# A nanobody against a HigA-family antidote protein

The site on this target, a HigA-family addiction module antidote protein from Alphaproteobacteria, is a largely helical surface where acidic side chains lie among hydrophobic ones. A binder must cover the nonpolar groups without depriving nearby carboxylates of water or hydrogen bonds.

Target sequence: MQPGEILREDIISELELRKSHIARMLGIARHTLYDILDETQLVTVAMALRFGKLFGNGPVLWLNLQRSCDLDQPRGTGRRDEAIPTLHAA

Starting nanobody (VHH): QVQLVETGGGLVQPGGSLRLSCTASGFTSSHKLMTWYRQAPGKQRELVAVIPIGNGNSNYTDSVRGRFTISRDNTKNMVYLQMNSLKPEDTAVYYCNVAGNHSWGQGTQVTVSS

Co-folded model of the target and the binder:
Amino acid sequence: MQPGEILREDIISELELRKSHIARMLGIARHTLYDILDETQLVTVAMALRFGKLFGNGPVLWLNLQRSCDLDQPRGTGRRDEAIPTLHAA
Amino acid sequence: QVQLVETGGGLVQPGGSLRLSCTASGFTSSHKLMTWYRQAPGKQRELVAVIPIGNGNSNYTDSVRGRFTISRDNTKNMVYLQMNSLKPEDTAVYYCNVAGNHSWGQGTQVTVSS
Repeated sequence: MQPGEILREDIISELELRKSHIARMLGIARHTLYDILDETQLVTVAMALRFGKLFGNGPVLWLNLQRSCDLDQPRGTGRRDEAIPTLHAA
Repeated sequence: QVQLVETGGGLVQPGGSLRLSCTASGFTSSHKLMTWYRQAPGKQRELVAVIPIGNGNSNYTDSVRGRFTISRDNTKNMVYLQMNSLKPEDTAVYYCNVAGNHSWGQGTQVTVSS
């Protein structure tokens, strides 16, 4: 689940605000907001802080959603299938 | 169509606990995340907690982290919200949903008052 899907479908869709106004409140360019909502740009720490402030959830929720998405759908690598051994903890 | 029924709300004193239940049906394979939201009078509906339908960790808005626990019964299509250490600020109508679904249930009222 991409954070952009929750923002687009669950949070912003319920607001009576234009996306241009939301971008202005966040202090970001319109295209940056659109790229996150279209799931073509990741939610960075800086962006999670802005979303956490604006929507009142704090940044940790947004960072954790992005992290879970990245772990479930890693880009550009086959890390899940690599033959990296696990060292056992004592 | 996704259908959502929230139960378990009530009146409790500060410091008390409640367990909310949600029966959700009509999922498709595109639904990946179950959610709890709440809405206090005169405020916007806010996200409280999320739990993946598949693998992954539950997550919470900062104001409830450490006090609320979302859980899911895979065998019964049930989602729960265990609410401990309740505060007057938690007073709201609580709604469950699946992420991306635009239809809402009636919700269940939680009132925390001495």

All structures and outcomes are computed, with effects derived by comparing modelled interfaces, and none is measured. Numbering runs sequentially along each chain and follows no antibody scheme. Each variant carries three binder substitutions and is compared with the incumbent, the best design so far.

At the outset, the binder's framework supplies Y37, which hydrogen-bonds to target D10, and L47, which lies against target L61. Binder T61, D62 and R65 meet the target's stretch from N57 to V60.

## Loop contacts around target M1, D10 and L61

With K to Q at position 32, N to T at 59 and G to I at 100, predicted affinity decreases sharply. In the incumbent, binder N59 hydrogen-bonds to target N64 and the L61 backbone, while the binder's G100 backbone bonds to target D10. Branched side chains may disturb either arrangement, but the variant yields no reliable pose to inspect.

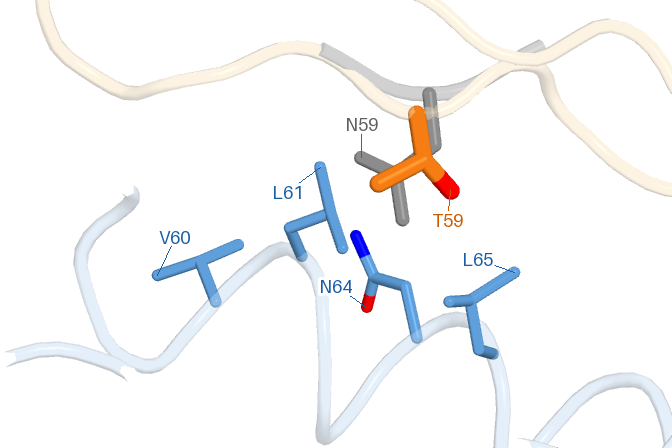
N to T at position 59, overlaid on the earlier pose near target V60, L61, N64 and L65, with the old side chain gray, the new orange and the target blue. Only one of the repeated predictions is pictured each time, with dashes for its possible hydrogen bonds; the text goes by what most predictions agree on, which may be fewer bonds.

For K to T at position 32, V to H at 98 and H to K at 102, the computed verdict is much worsened binding. Binder H102 had hydrogen-bonded to target E9. Lysine could in principle pair with that acid, but the placement is too uncertain to identify the damaging substitution.

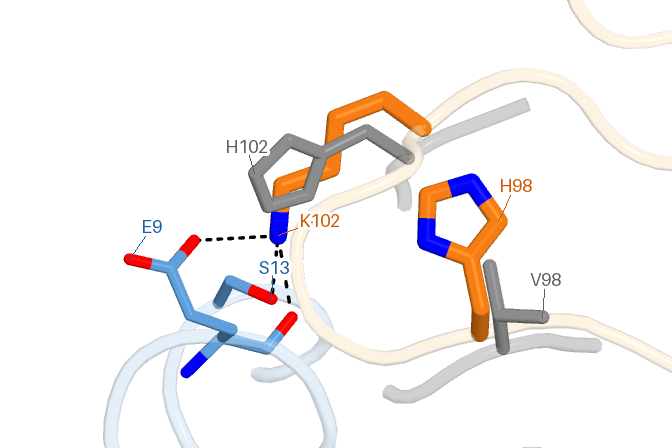
H to K at position 102 and V to H at 98, with target E9 and S13.

After L to M at position 33, A to E at 99 and N to S at 101, expected affinity stands below the incumbent's. Binder L33 had covered target M1 and I6, and A99 had touched M1. No dependable pose emerges, though glutamate near target E5, E9 and D10 plausibly meets repulsion.

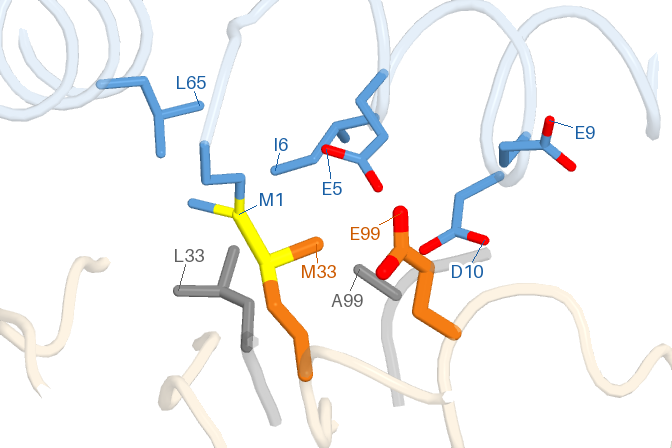
A to E at position 99 and L to M at 33, with target M1, E5, I6, E9 and D10.

Substituting K to E at position 32, L to V at 33 and G to N at 100 greatly diminishes predicted affinity. The variant reverses a charge and shortens a hydrophobic side chain, both beside target M1. Its binding geometry is unresolved, so the causes cannot be separated.

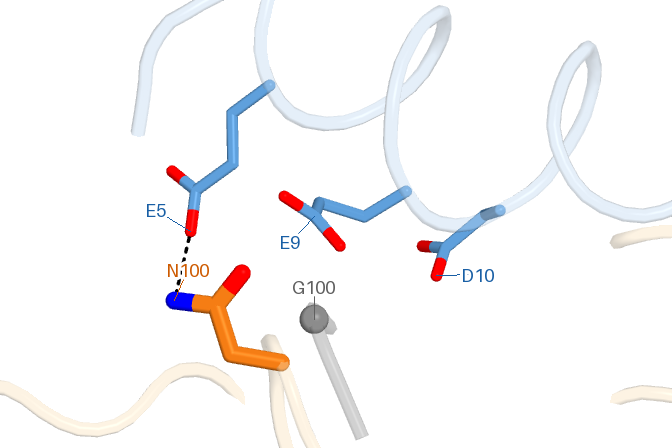
G to N at position 100, with target E5, E9 and D10.

In the model, K to N at position 32, N to F at 59 and N to D at 101 seem to strongly disfavor complex formation. Phenylalanine cannot reproduce the side-chain hydrogen bonding of binder N59, and aspartate adds negative charge to a loop facing acids. Without a credible pose, both explanations remain conjecture.

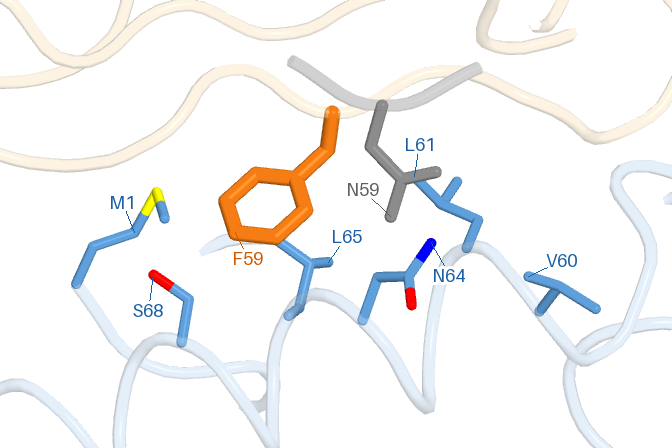
N to F at position 59, with target V60, L61, N64 and L65.

The variant with L to I at position 33, G to N at 54 and G to S at 100 looks like a worse binder in the prediction. Binder G54 had no persistent contact, whereas L33 and G100 both engaged the target. The complex is again poorly defined, and the starting design remains the incumbent.

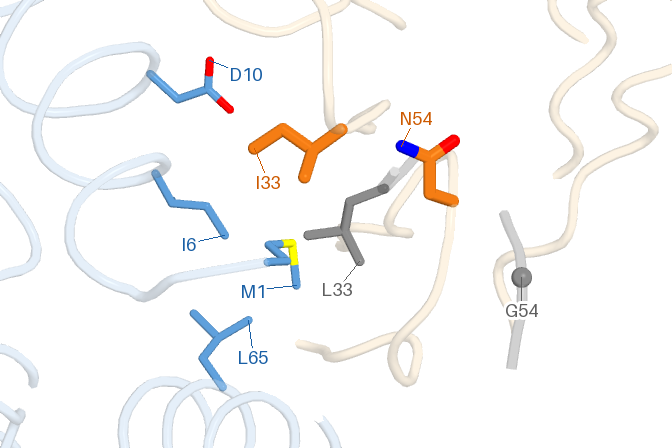
L to I at position 33 and G to N at 54, with target M1, I6, D10 and L65.

## CDR2 and the helix it faces

Following N to G at position 57, N to S at 59 and A to P at 99, predicted affinity increases. Binder G57 forms a backbone hydrogen bond to target S68, where asparagine made no stable contact. Binder S59 gives up the bond to target N64 but keeps touching L61 and bonds to the L65 backbone. In CDR3, P99 rests on target E5 and E9 instead of M1.

The unchanged binder V50 now reaches target I6 and L65, suggesting that smaller CDR2 residues permit a closer approach. This variant becomes the incumbent.

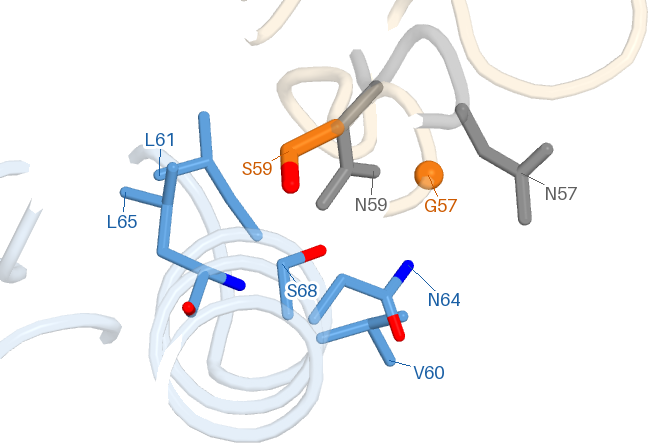
N to S at position 59 and N to G at 57, with target L61, N64, L65 and S68.

For P to M at position 52, G to V at 56 and H to K at 102, the computed verdict is improved binding. Binder P52 had touched only target M1, while methionine also extends to S68, C69 and D72. Binder V56 lies against target S68, L71 and D72, where glycine only grazed S68. Binder K102 merely brushes target E9 and S13, though histidine had by now lost its hold.

The added nonpolar coverage probably outweighs the loss of the hydrogen bonds to target S68 and L65. All three substitutions are carried forward.

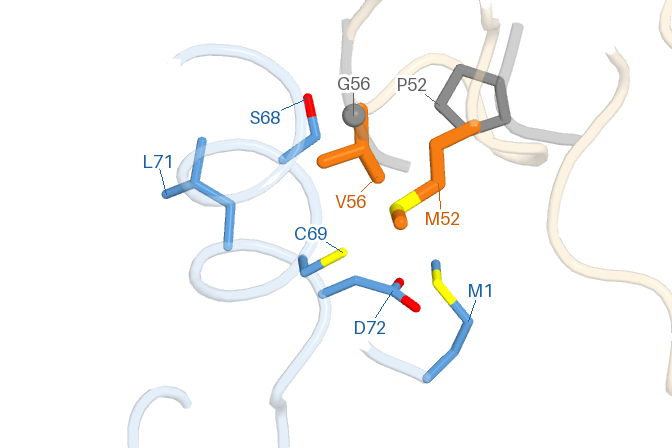
P to M at position 52 and G to V at 56, with target M1, S68, C69, L71 and D72.

After V to W at position 50, G to N at 57 and V to Y at 98, expected affinity stands below the incumbent's. Binder W50 trades valine's contact with target I6 for M1, L61, L65, S68 and a hydrogen bond to N64. The nanobody docks differently, perhaps to accommodate the indole, so more contacts at one residue need not mean a better interface.

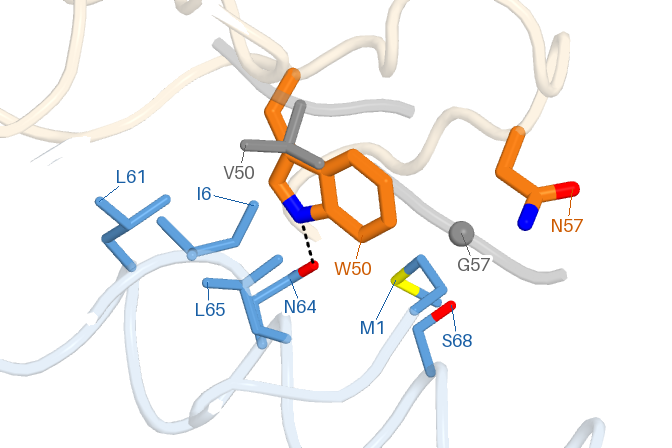
V to W at position 50 and G to N at 57, with target M1, I6, L61, N64, L65 and S68.

Substituting L to V at position 33, G to N at 54 and S to D at 58 improves predicted affinity. Binder N54 gains a hydrogen bond to target D72, a natural partner for an amide donor and a plausible source of the gain. Binder V33 keeps target M1 but releases I6, and D58, like the serine before it, only skims target N64 and S68.

This variant becomes the incumbent. Its substitutions at 33 and 54 each appeared earlier in losing combinations, so their value may depend on the rest of the design.

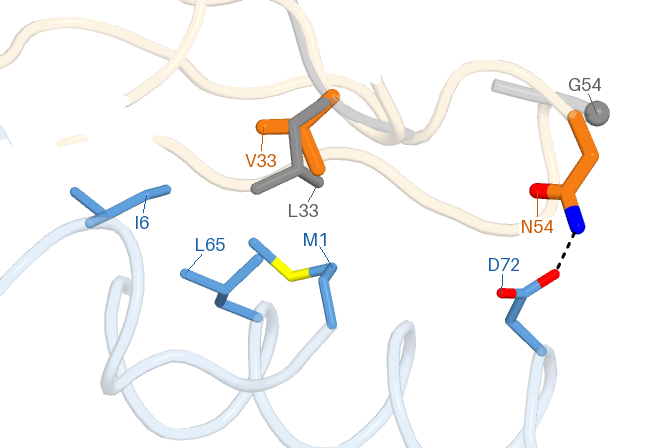
L to V at position 33 and G to N at 54, with target M1, I6, L65 and D72.

In the model, K to I at position 32, M to T at 52 and N to Y at 54 seem to strongly disfavor complex formation. Binder I32 loses the contact lysine had developed with target M1. Binder T52 hydrogen-bonds to target S68 but reaches neither C69 nor D72. Since binder Y54 still bonds to D72, lost packing is the likelier explanation.

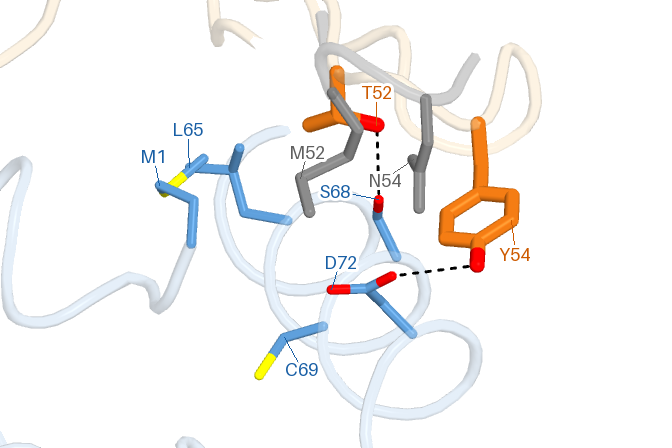
M to T at position 52 and N to Y at 54, with target S68, C69 and D72.

The variant with V to G at position 56, G to V at 57 and S to N at 59 is predicted to be a far worse binder. Binder N59 recovers its original hydrogen bonds but leaves target L65. Binder G56 loses target S68 and D72, M52 slips off C69 and D72, and V50 leaves I6. The restored bonds apparently cannot compensate.

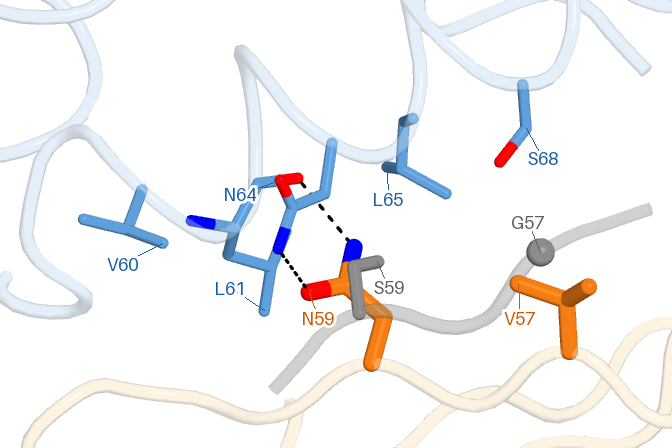
S to N at position 59 and G to V at 57, with target L61, N64, L65 and S68.

## CDR1, CDR3 and the flanking contacts

With V to I at position 98, G to R at 100 and N to S at 101, predicted affinity is maintained. Binder R100 replaces glycine's backbone bond to target D10 with a salt bridge to E5 and packing on E5 and E9. Binder N97 picks up D10, while P99 loses target I6. The exchanges appear to balance, and the incumbent stays.

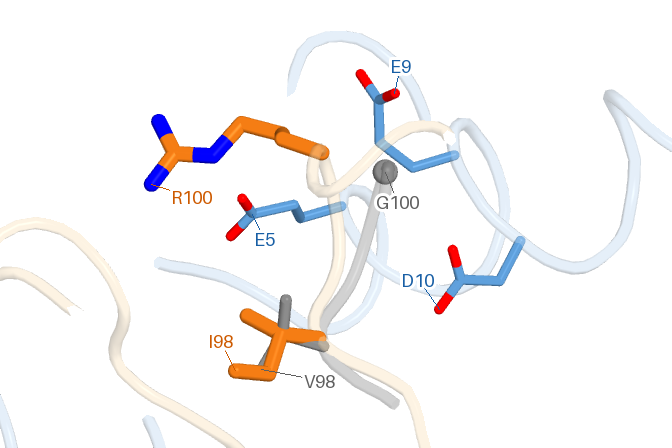
G to R at position 100 and V to I at 98, with target E5, E9 and D10.

For S to N at position 30, M to E at 34 and N to S at 101, the computed verdict is steady binding. None of these positions has a lasting target contact before or after, which may explain the tolerance. Target D10 swaps binder Y37 for N97 as a hydrogen-bond partner. The substitutions are not kept.

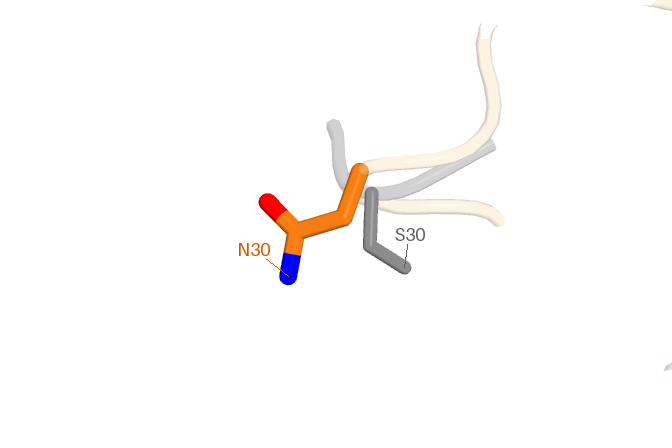
S to N at position 30, with no target residue close enough to draw.

After M to W at position 52, S to A at 59 and P to Y at 99, expected affinity stands far below the incumbent's. Binder M52 had fitted against target S68, C69 and D72, and P99 against E5 and I6. Aromatic rings may crowd these sites, but there is no trustworthy pose to confirm this.

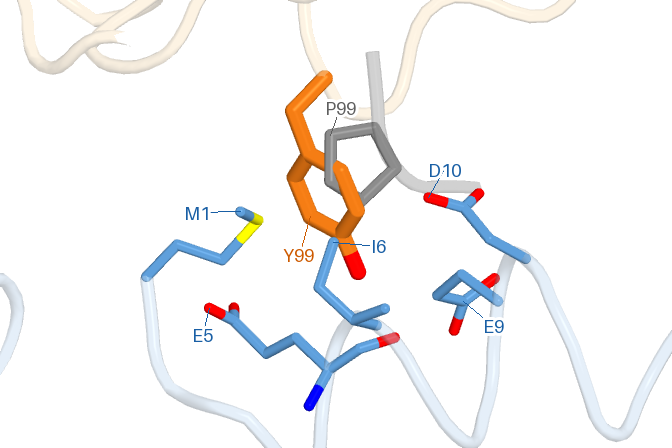
P to Y at position 99, with target M1, E5, I6, E9 and D10.

Substituting V to L at position 33, N to H at 54 and V to A at 98 diminishes predicted affinity. Binder L33 regains target I6, and N55 takes over the D72 hydrogen bond that H54 fails to make. However, binder M52 loses target C69 and V56 loses S68, suggesting that CDR2 sits less snugly.

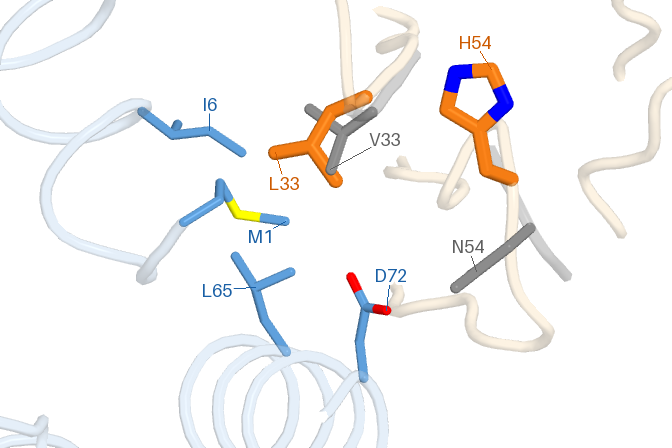
V to L at position 33 and N to H at 54, with target M1, I6, L65 and D72.

## The CDR2 segment from 52 to 59

In the model, V to S at position 56, D to N at 58 and S to D at 59 seem to strongly disfavor complex formation. Binder S56 loses valine's contacts with target S68 and D72. Binder D59 hydrogen-bonds to target N64 but abandons L61 and L65, plausibly because a carboxylate is costly to bury against leucines.

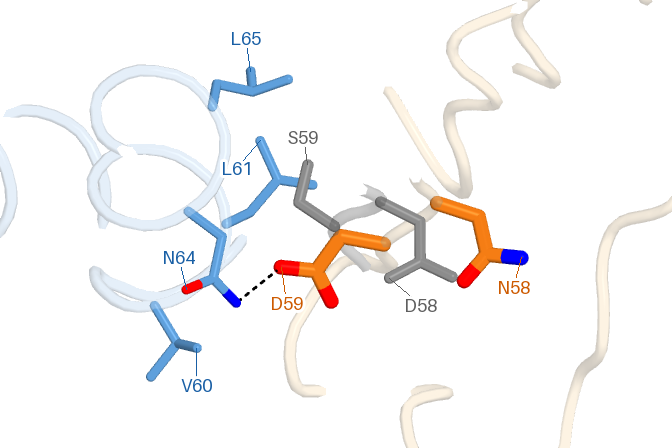
S to D at position 59 and D to N at 58, with target V60, L61, N64 and L65.

The variant with M to V at position 52, G to N at 57 and G to T at 100 looks like a far worse binder in the prediction. Binder V52 no longer reaches target C69 or D72, and T100 loses the backbone bond to D10. New polar links, from binder N57 to target R67 and binder K102 to target E9, appear insufficient to offset this.

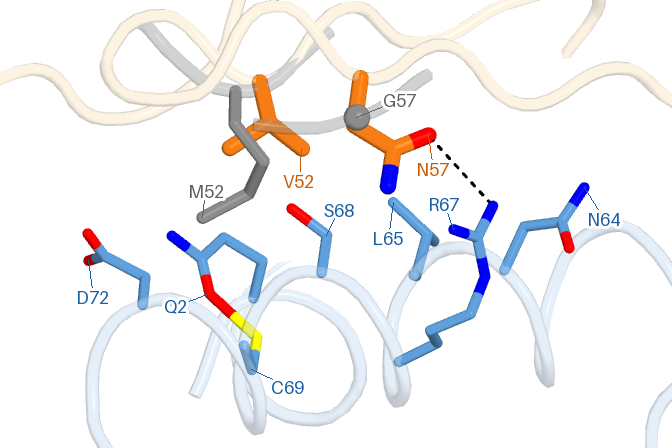
M to V at position 52 and G to N at 57, with target R67, S68, C69 and D72.

Following M to N at position 52, G to D at 57 and V to H at 98, predicted affinity decreases sharply. Binder N52 touches target M1 in place of S68, C69 and D72. Binder D57 settles on target S68 but brings its charge close to D72, which loses its bond to binder N54. Repulsion probably compounds the lost packing.

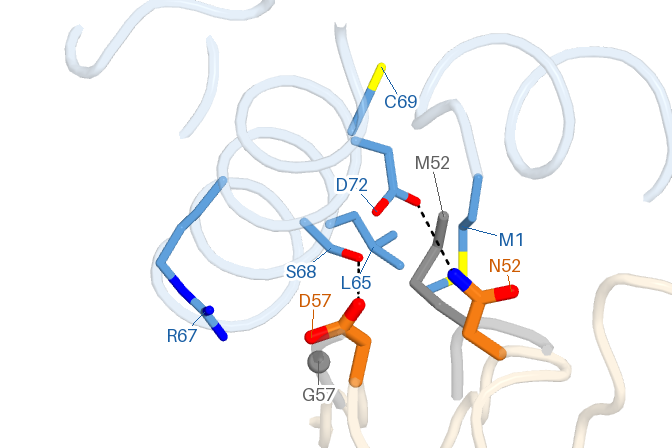
M to N at position 52 and G to D at 57, with target M1, S68, C69 and D72.

## The assembled interface

The best design combines the three accepted sets of substitutions, giving binder V33, M52, N54, V56, G57, D58, S59, P99 and K102. It has a confidently modelled interface and is predicted to bind far better than the start.

Final sequence: QVQLVETGGGLVQPGGSLRLSCTASGFTSSHKVMTWYRQAPGKQRELVAVIMINNVGDSYTDSVRGRFTISRDNTKNMVYLQMNSLKPEDTAVYYCNVPGNKSWGQGTQVTVSS

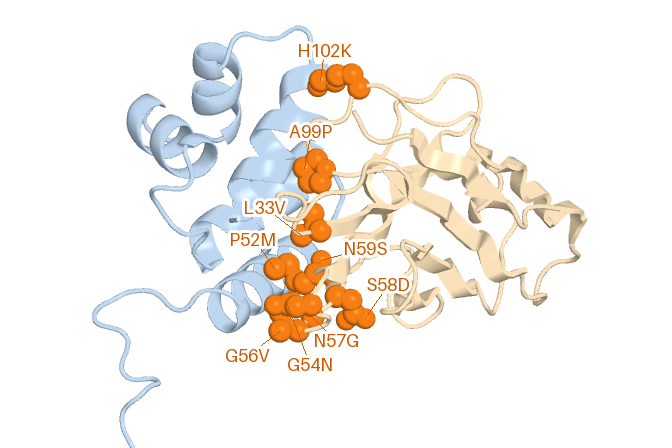
The final complex, with the target pale blue, the binder pale orange and side chains differing from the start as orange spheres.

## What the target wants from a binder

No substitution was tested alone, so these preferences are inferences. The predictions favor nonpolar coverage around target S68, C69 and D72, from a long, flexible methionine at binder position 52 and valine at 56. They also favor a hydrogen-bond donor toward D72, such as binder N54, with glycine at 57 and a small, neutral serine at 59 against target L61, N64 and L65.

Near the target's N-terminus, they favor binder K32 and V33 on M1, compact V50 and P99 on I6, and hydrogen bonds to D10 from Y37 and the G100 backbone. Arginine is tolerated at 100, and binder K102 bonds to the target's E9 backbone. Framework L47, T61, D62 and R65 continue to hold the target between N57 and L61.

The predictions argue against replacing binder K32 or M52, placing aromatic bulk at 50, 59 or 99, or introducing acids at 57, 59 or 99. Above all, they disfavor gaining an isolated polar contact at the cost of CDR2 packing along the helix.